The surface this binder covers is mixed. A greasy, aromatic patch on the target's helices runs into a strand and a neighbouring loop with more polar character, and lysines and an arginine lie around the edge. The target is a NifU family iron-binding protein from Legionella, related to IscU, a scaffold on which iron-sulfur clusters are assembled. The binder is an 87-residue helical minibinder. Every structure and every verdict on binding below is computed from a modelled interface; nothing was measured.

Target sequence: MNYNELVERYFFQPKHVGKLDCLLPNIICCNLSDATRNNYFNLFLAYNSLGRIDKVCFKAYGSPYLIAALEWVCEQLEGSFIKAHPQLTYRMLVERLEIPNHSYPIAILVEKGYNDIINAVKNKLTEERHE

Starting binder sequence: MKEFLKILAKAFKELDDDDPEFEKFAGKILLNTLKDYLEYMKDRGEEPDPEEFEKYLKIFMKIFGEDFKEAFEEFKNNDDSDLENLV

Predicted structure:
Amino acid sequence: MNYNELVERYFFQPKHVGKLDCLLPNIICCNLSDATRNNYFNLFLAYNSLGRIDKVCFKAYGSPYLIAALEWVCEQLEGSFIKAHPQLTYRMLVERLEIPNHSYPIAILVEKGYNDIINAVKNKLTEERHE
Amino acid sequence: MKEFLKILAKAFKELDDDDPEFEKFAGKILLNTLKDYLEYMKDRGEEPDPEEFEKYLKIFMKIFGEDFKEAFEEFKNNDDSDLENLV
């Protein structure tokens, strides 16, 4: 599989571009940018009481590697359960998308956004079950 | 290069806003988009193509264009020096 085809597909026809209302209790939002602010994104996730991730979407500006990584993350998360969710690392992004060395910081930024939003969901579900 | 800049100029006019600070913000974003495209094509080992760049630019305009003014207001309200960081 040619990395150009995959990055090209994710970038030119992203299916998860959008926003969710961050004020709703079942919505978790994440905002990140790099130090230059040439790459930034918002990541939005809706979950249900069973821990299923019902909707994941993003808005972003930056490198095509950023857009492709966010689309891939959304594709992996949407429809999954938080407990059975595959663990994502920046190395998985780099390998899957053939991200060049000079763009590794983009993959690390996306990894951080993933970790932040997943941790927030887990914390919310723990709070909701507390009696 | 000349054709790529013509594509950027067309996209810039479609924003249709009179605010000079917004125009500077949008212009910097659009120029950085061209820079990112050229670096991406270099990574691919392929020659830049104006038609492909126009598709590339339309993706960013779809993703970011609906929020261009919102993004501008966020950058303006948070820190005016951030506009320099978009260069």
């Amino acid at each position: 599989m040619n990395y150009n085809e995959l990055v090209e597909r994710y970038f030119f026809q992203p299916k998860h571009v959008g926003k969710l209302d961050c004020l709703l209790p079942n919505i978790i939002c994440c905002n990140l940018s790099d130090a230059t602010r040439n790459n930034y994104f918002n990541l939005f996730l809706a979950y249900n009481s069973l821990g299923r991730i019902d909707k994941v979407c993003f808005k972003a500006y930056g490198s095509p590697y950023l857009i492709a990584a966010l689309e891939w993350v959304c594709e992996q998360l949407e429809g999954s359960f938080i407990k059975a969710h595959p663990q994502l690392t920046y190395r998985m992004l780099v390998e899957r998308l053939e991200i060049p060395n000079h763009s590794y910081p983009i993959a690390i930024l996306v990894e951080k956004g993933y970790n932040d939003i997943i941790n927030a969901v887990k914390n919310k579900l723990t709070e909701e079950r507390h009696e | 290069m000349k054709e790529f800049l013509k594509i950027l100029a067309k996209a810039f006019k479609e924003l249709d806003d009179d605010d000079p600070e917004f125009e500077k913000f949008a212009g910097k974003i659009l120029l950085n988009t061209l820079k990112d495209y050229l670096e991406y094509m270099k990574d691919r080992g392929e020659e830049p193509d104006p038609e492909e760049f126009e598709k590339y630019l339309k993706i960013f305009m779809k993703i970011f264009g609906e929020d261009f003014k919102e993004a501008f207001e966020e950058f303006k309200n948070n820190d005016d020096s951030d506009l320099e960081n978009l260069v």

In the starting model, three binder helices did most of the work. On helix 2, I29 and N32 met the target's Y61, Y40 lay against V7, P64 and Y65, D43 hydrogen-bonded to Y65 and H102, and R44 paired with E8. Helix 3 brought Y56, I59, F60, I63 and F64 to the greasy patch around F11, F12 and I67 and to the strand beside it. On helix 4, D67 and E70 faced the target's lysines. This was the first working design.

The first step was D43L + E52L, both on the binder. With these changes made, the binder was predicted to grip the target more loosely than the working design, which stayed as it was. D43 had hydrogen-bonded to the target's Y65 and H102, while E52 sat near E8, a like charge. The variant's own pose was uncertain, but leucine cannot hydrogen-bond through its side chain, which may have cost more than removing the repulsion gained.

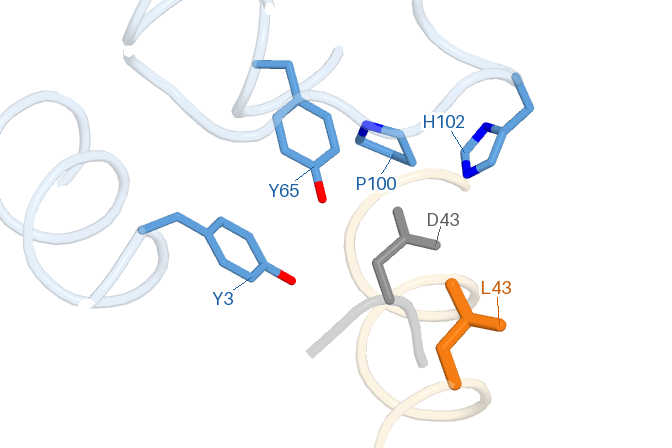
D43L laid onto the earlier pose, with the old side chain gray, the new one orange and the target's Y3, Y65, P100 and H102 blue. These views use one predicted model apiece and draw its polar contacts as dashes; only those that persist from model to model count as bonds in the text.

Next came D36I + K55M. The modelling suggested poorer binding to the target, and neither change was kept. D36, on helix 2, had lain against the target's S63; K55, on helix 3, only grazed F12. No reliable new contacts emerged. A greasy isoleucine beside a polar serine is a plausible weakness, though the two changes cannot be separated.

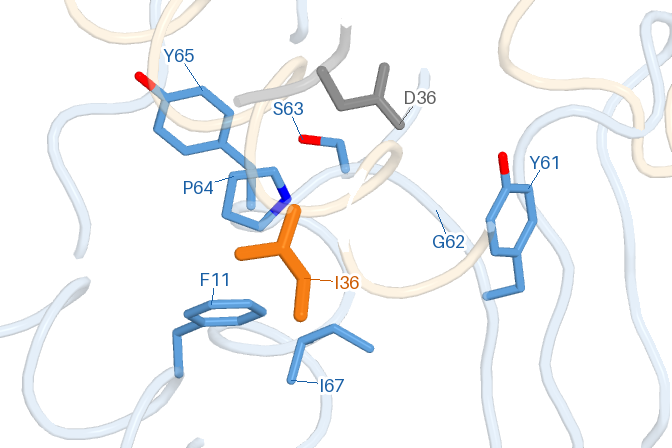
D36I laid onto the earlier pose, near the target's F11, Y61, G62, S63, P64, Y65 and I67.

The following step paired Y40A on helix 2 with F64Y on helix 3. With both made, the binder was expected to bind the target worse, so the working design was unchanged. The binder's Y40 had covered the target's V7, P64 and Y65, and F64 had rested on the target's Y40 and Y61. The new arrangement was poorly defined; alanine's small size probably left part of that first surface uncovered.

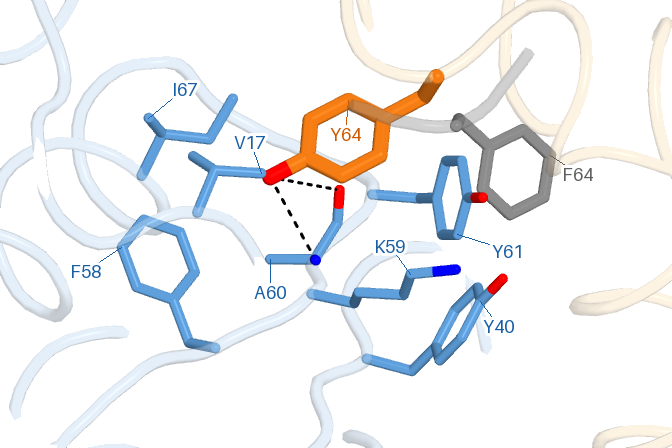
F64Y, near the target's V17, Y40, F58, K59, A60, Y61 and I67.

D43E + F60R was then modelled. The pair of substitutions was predicted to reduce affinity for the target and was dropped. D43E kept the negative charge on a longer side chain, where aspartate had bonded to the target's Y65 and H102. F60, on helix 3, had packed against F11, G62 and I67. The model gave no dependable replacement contacts, but a charged arginine probably suited the greasy F11 and I67 poorly.

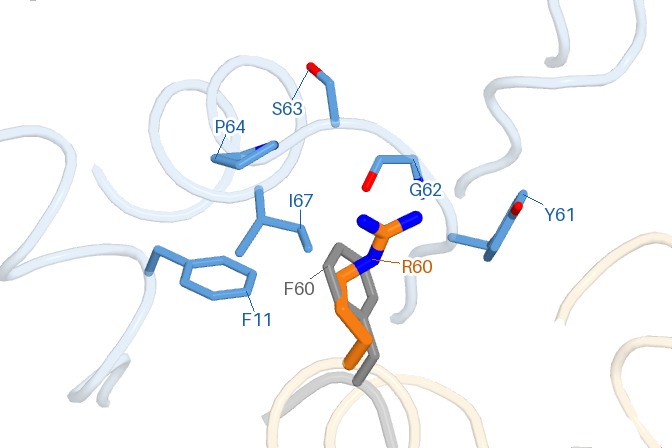
F60R, near the target's F11, Y61, G62, S63, P64 and I67.

I59M + A71V made up the next step. Predicted binding to the target was reduced, tentatively, and the working design stood. I59, on helix 3, had packed on the target's F11 and F12, while A71, on helix 4, scarcely met its Y40. Both changes swapped one greasy side chain for another, and with the new pose unresolved, the contacts do not explain the loss.

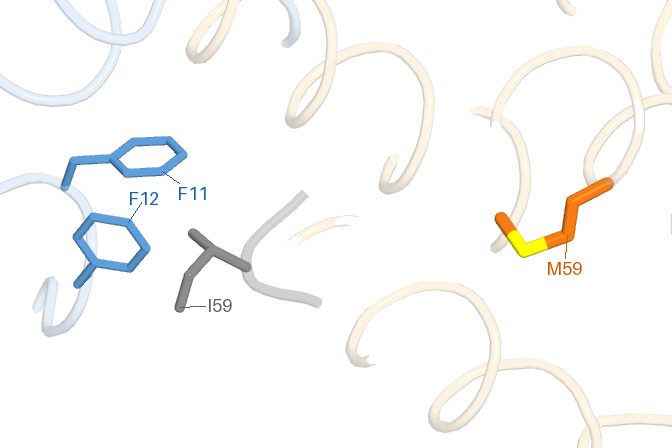
I59M laid onto the earlier pose, near the target's F11 and F12.

In R44L + Y56A, one change fell on helix 2 and the other on helix 3. In comparison to the working design, the binder carrying them showed a predicted loss of affinity, and it was set aside. R44 had formed a salt bridge with the target's E8, and Y56 had packed on F11 and P64. The variant's contacts could not be read with confidence. Leucine has no charge to offer E8, and alanine has far less surface than tyrosine, so either change may have contributed.

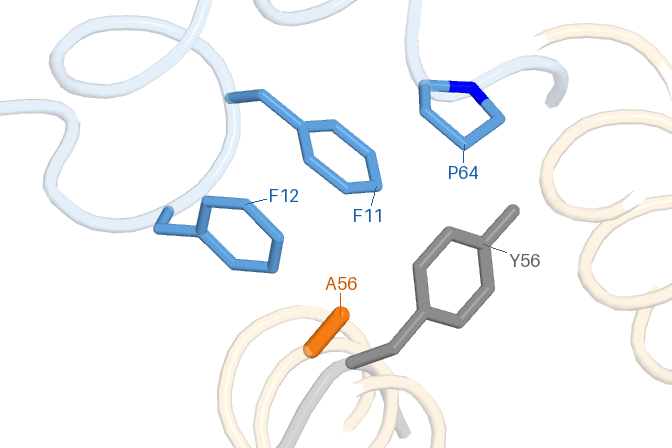
Y56A, near the target's F11, F12 and P64.

D43F + A71K followed. Once these were made, the binder was predicted to hold the target more loosely than the working design, which remained in place. D43 was again the residue hydrogen-bonded to the target's Y65 and H102; A71 had only light contact with Y40. The new side chains had no trustworthy placement. Phenylalanine offers neither charge nor a hydrogen bond, a likely drawback here.

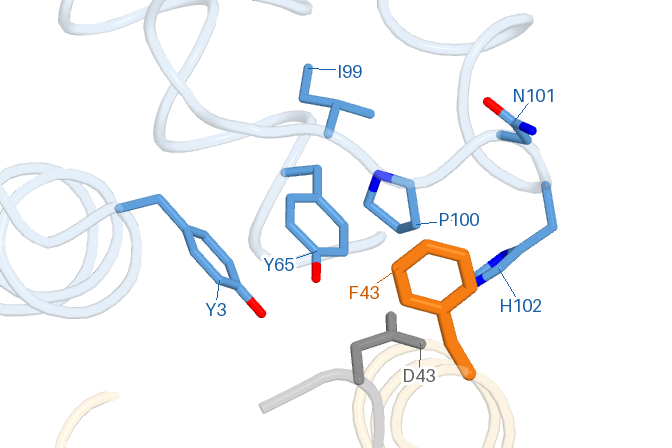
D43F laid onto the earlier pose, near the target's Y3, Y65, I99, P100, N101 and H102.

F60Q was made alone. The modelling suggested much better binding to the target, and the change was carried forward. On helix 3, F60 had packed on the target's F11, G62 and I67; Q60 packed on Y61 instead, and nearby I63 gained contact with P14. Glutamine is polar but uncharged, which may suit this spot better than a greasy ring or a full charge. Still, the contacts alone do not account for so large a gain.

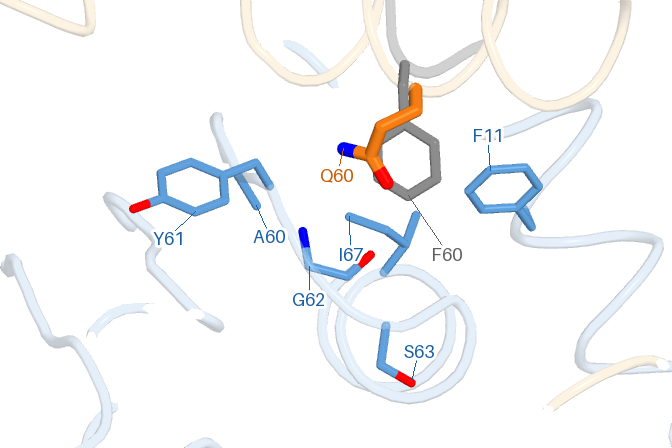
F60Q, near the target's F11, A60, Y61, G62, S63 and I67.

R44E + N78K was tried on that new working design. With these changes, the binder was predicted to bind the target worse, and neither was kept. E44 gave up R44's salt bridge with the target's E8, hydrogen-bonding instead to Y3 and S63. The whole pose shifted: D36 gained contacts with N38 and Y61, but I29 lost its packing on Y61 and Y40 lost V7. Residue 78, in a loop, had no steady contact either way. A negative charge near E8 is the likelier problem.

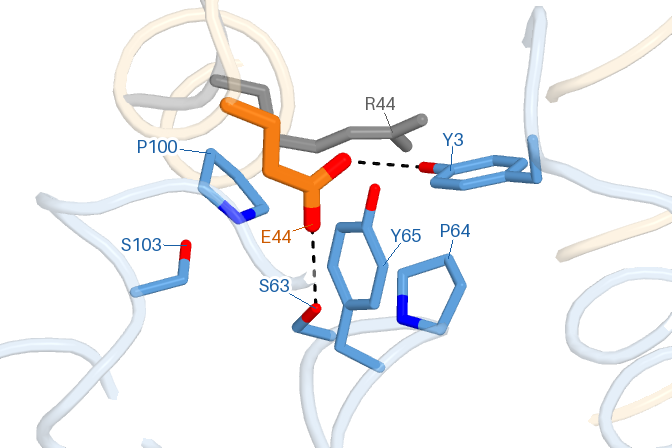
R44E, with the old binder laid onto the new pose, near the target's Y3, S63, P64, Y65, P100 and S103.

Y56V + Q60W changed two neighbours on helix 3. The substitutions were predicted to reduce affinity for the target greatly, so Y56 and Q60 stayed. In the working design, Y56 packed on the target's F11, F12 and P64, and Q60 on Y61. The variant's placement was unreliable. Valine is smaller than tyrosine and tryptophan much bulkier than glutamine; the mismatch in size may have hurt at either position.

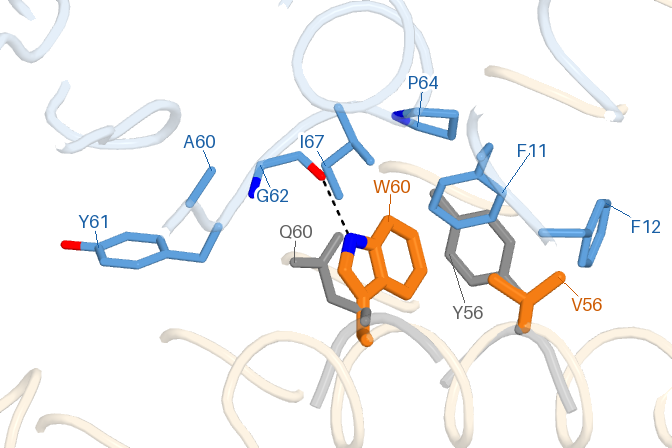
Q60W and Y56V, near the target's F11, F12, A60, Y61, G62, P64 and I67.

D36Q + D67S came next. Predicted binding to the target was improved, tentatively, and both changes were carried forward. On helix 2, D36 had only brushed G62 and S63; the side chain of Q36 hydrogen-bonded to the backbone of the target's R37 and N38 and packed on G62. On helix 4, D67 had no steady contact by this stage, and S67 made only faint ones with N42 and K59. The new hydrogen bonds make Q36 the likelier source, but the pair was never split.

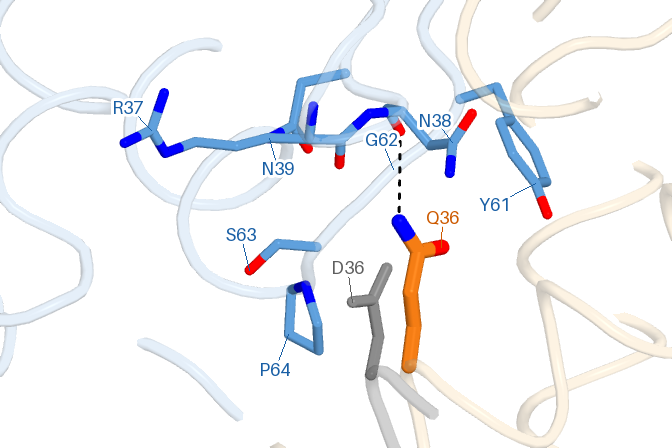
D36Q, near the target's R37, N38, N39, Y61, G62, S63 and P64.

Y56A + E66D was modelled on the updated design. In comparison, the binder carrying both showed a large predicted loss of affinity, and it was discarded. A56 still touched the target's F11 and F12 but no longer reached P64. D66 gained salt bridges with K19 and K59, and Q36 gained contact with S63. Those additions evidently did not compensate; the small alanine probably covered too little of the patch.

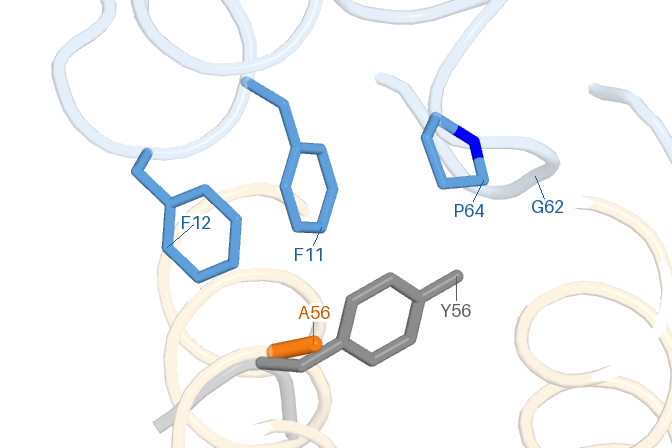
Y56A, near the target's F11, F12, G62 and P64.

R44K was a single change on helix 2. Once it was made, the binder was predicted to grip the target about as tightly as the working design, which was left as it was. K44 kept the salt bridge with the target's E8. Both side chains are positively charged, which probably explains why they were interchangeable.

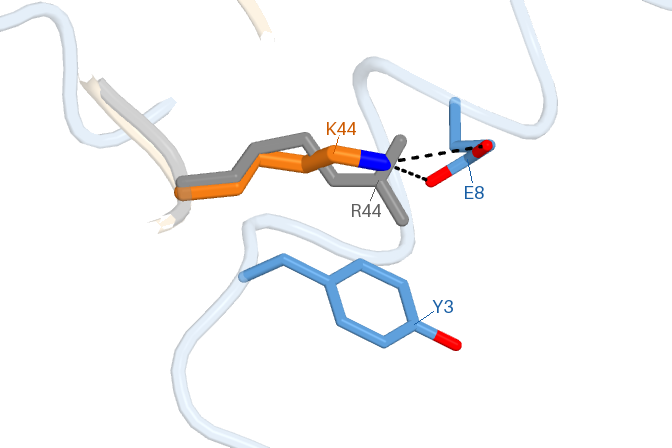
R44K, near the target's Y3 and E8.

I63W, also made alone, sat on helix 3. The modelling suggested far poorer binding to the target, and isoleucine was retained. I63 had packed on the target's P14, V17, A60 and I67; W63 kept all of these but A60. Elsewhere, Y56 lost F12, and Q60 lost its hydrogen bond to the backbone of A60. Tryptophan's extra bulk probably disturbed its neighbours.

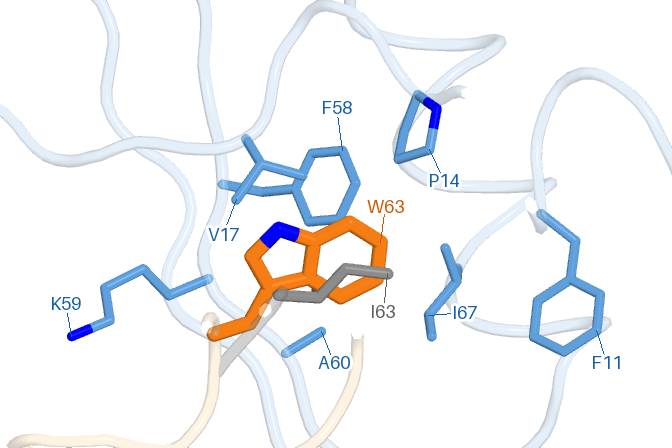
I63W, near the target's F11, P14, V17, F58, K59, A60 and I67.

T33I was another single change, on helix 2. With it, the binder was predicted to bind the target worse, and threonine stayed. T33 had hydrogen-bonded to the target's Y61 through both its backbone and its side chain; I33 barely met Y61. The pose moved, and the hydrogen bonds from I29 and N32 to Y61 went too. Q36 gained contacts with N39 and S63, but isoleucine's side chain cannot hydrogen-bond, a likely part of the loss.

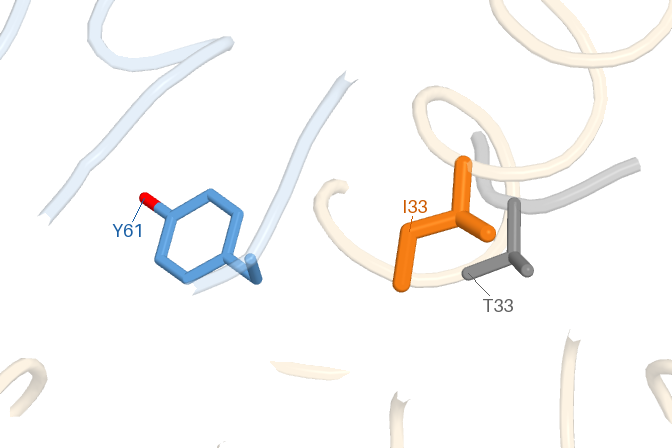
T33I, near the target's Y61.

E46Q + Q60Y combined a loop change with one on helix 3. The substitutions were predicted to reduce affinity for the target sharply, and neither was adopted. Residue 46 lacked steady contact before and after. Q60 had hydrogen-bonded to the backbone of the target's A60 and G62; Y60 kept only the G62 bond while adding packing on F11 and G62. Q36 also lost its bond to the backbone of N38. The larger ring may simply have fitted less well.

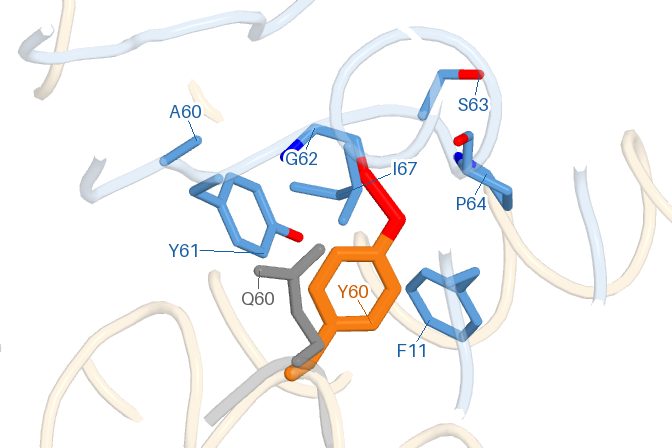
Q60Y, near the target's F11, A60, Y61, G62, S63, P64 and I67.

D43T + F64E altered helices 2 and 3. Predicted binding to the target was much reduced, tentatively, and the working design held. T43 only skimmed Y65, P100 and H102, without D43's hydrogen bonds. F64 had packed on the target's K59, A60 and Y61, whereas E64 touched them lightly. Replacing a greasy ring with a charge probably weakened that packing, though the shares of the two changes are unknown.

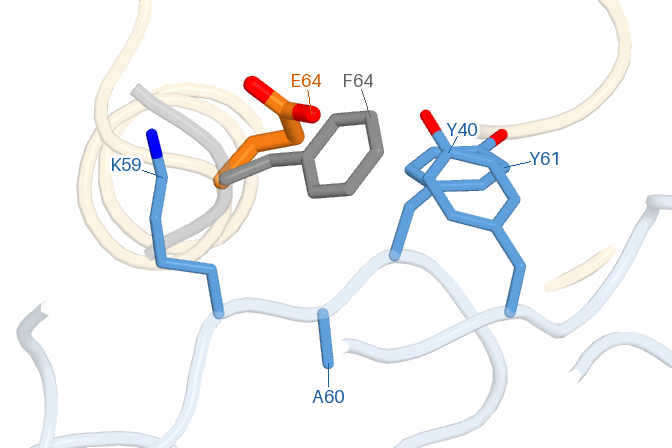
F64E, near the target's Y40, K59, A60 and Y61.

K62T + V87A involved helix 3 and the binder's last residue. In comparison to the working design, the binder carrying them showed a predicted loss of affinity, and it was not taken up. T62 grazed the target's V17 and K59 just as K62 had, and A87 lost only a faint touch on N38. Contacts this slight do not explain the result.

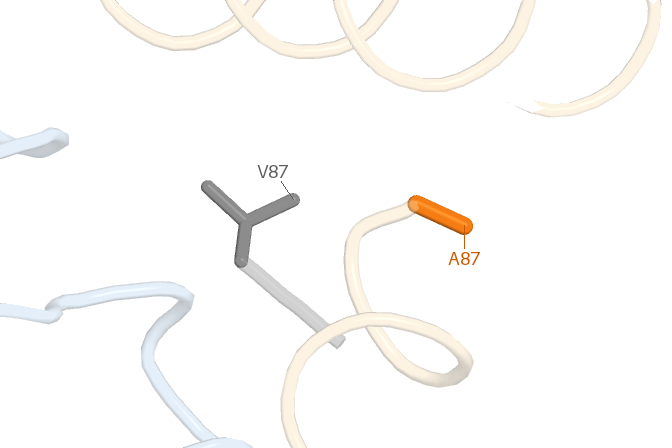
V87A, with the old binder laid onto the new pose and no target residue close enough to be drawn.

Y40V + R44K returned to helix 2. Once both were made, the binder was predicted to grip the target much more loosely than the working design, which was kept. V40 lost the target's V7 and Y65, holding P64 and adding Y3, while K44 kept its salt bridge with E8. Since R44K alone had been neutral, the loss points to Y40V, probably because valine is smaller and not aromatic.

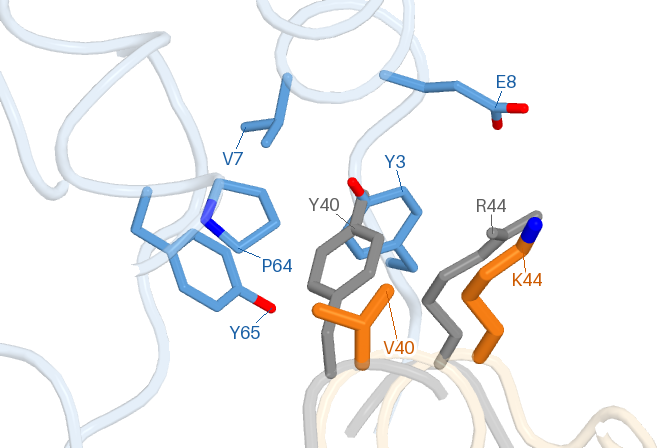
Y40V and R44K, near the target's Y3, V7, E8, P64 and Y65.

The best design overall was therefore the start plus F60Q, D36Q and D67S, with predicted binding far better than the starting design's.

Final binder sequence: MKEFLKILAKAFKELDDDDPEFEKFAGKILLNTLKQYLEYMKDRGEEPDPEEFEKYLKIQMKIFGESFKEAFEEFKNNDDSDLENLV

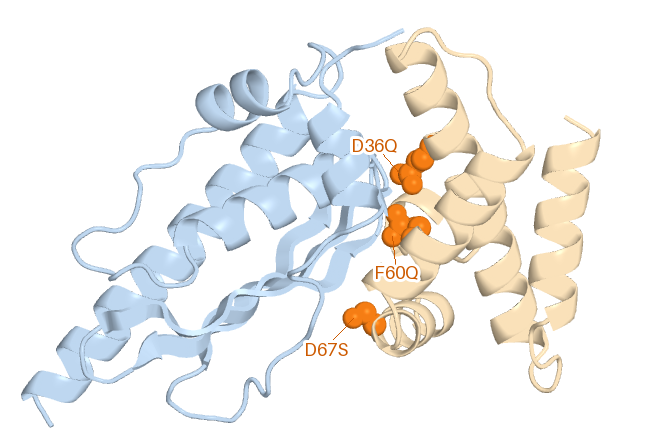
The whole final complex, with the target pale blue, the binder pale orange and the side chains that differ from the start as orange spheres.

For this target, the predictions favor a binder that matches each part of the surface separately. Against the greasy patch of F11, F12 and P64, they favor a large aromatic at 56: alanine and valine both fared worse, though always alongside another change. Position 63 wants a mid-sized greasy side chain, since tryptophan alone was much worse. Y40 and F64 also look best left aromatic, again with some doubt from paired changes.

Around Y61 and the nearby backbone, polar side chains do better. Glutamine at 60 has the clearest support, from a single change; arginine, tryptophan and tyrosine there all appeared in losing pairs. Glutamine at 36 looks favorable and isoleucine does not, but neither was tested alone. Threonine at 33 is worth keeping for its hydrogen bonds to Y61.

Charge matters near E8, where position 44 should be positive: arginine and lysine were equivalent, while leucine and glutamate appeared only in losing pairs. Aspartate at 43, bonded to Y65 and H102, outlasted leucine, glutamate, phenylalanine and threonine, each tested with a partner. What to avoid, then, is a negative charge at 44, excess bulk at 60 or 63, and shrinking the aromatics at 40 and 56. New contacts elsewhere are no guarantee of repair: fresh salt bridges to K19 and K59 did not rescue the variant that lost Y56.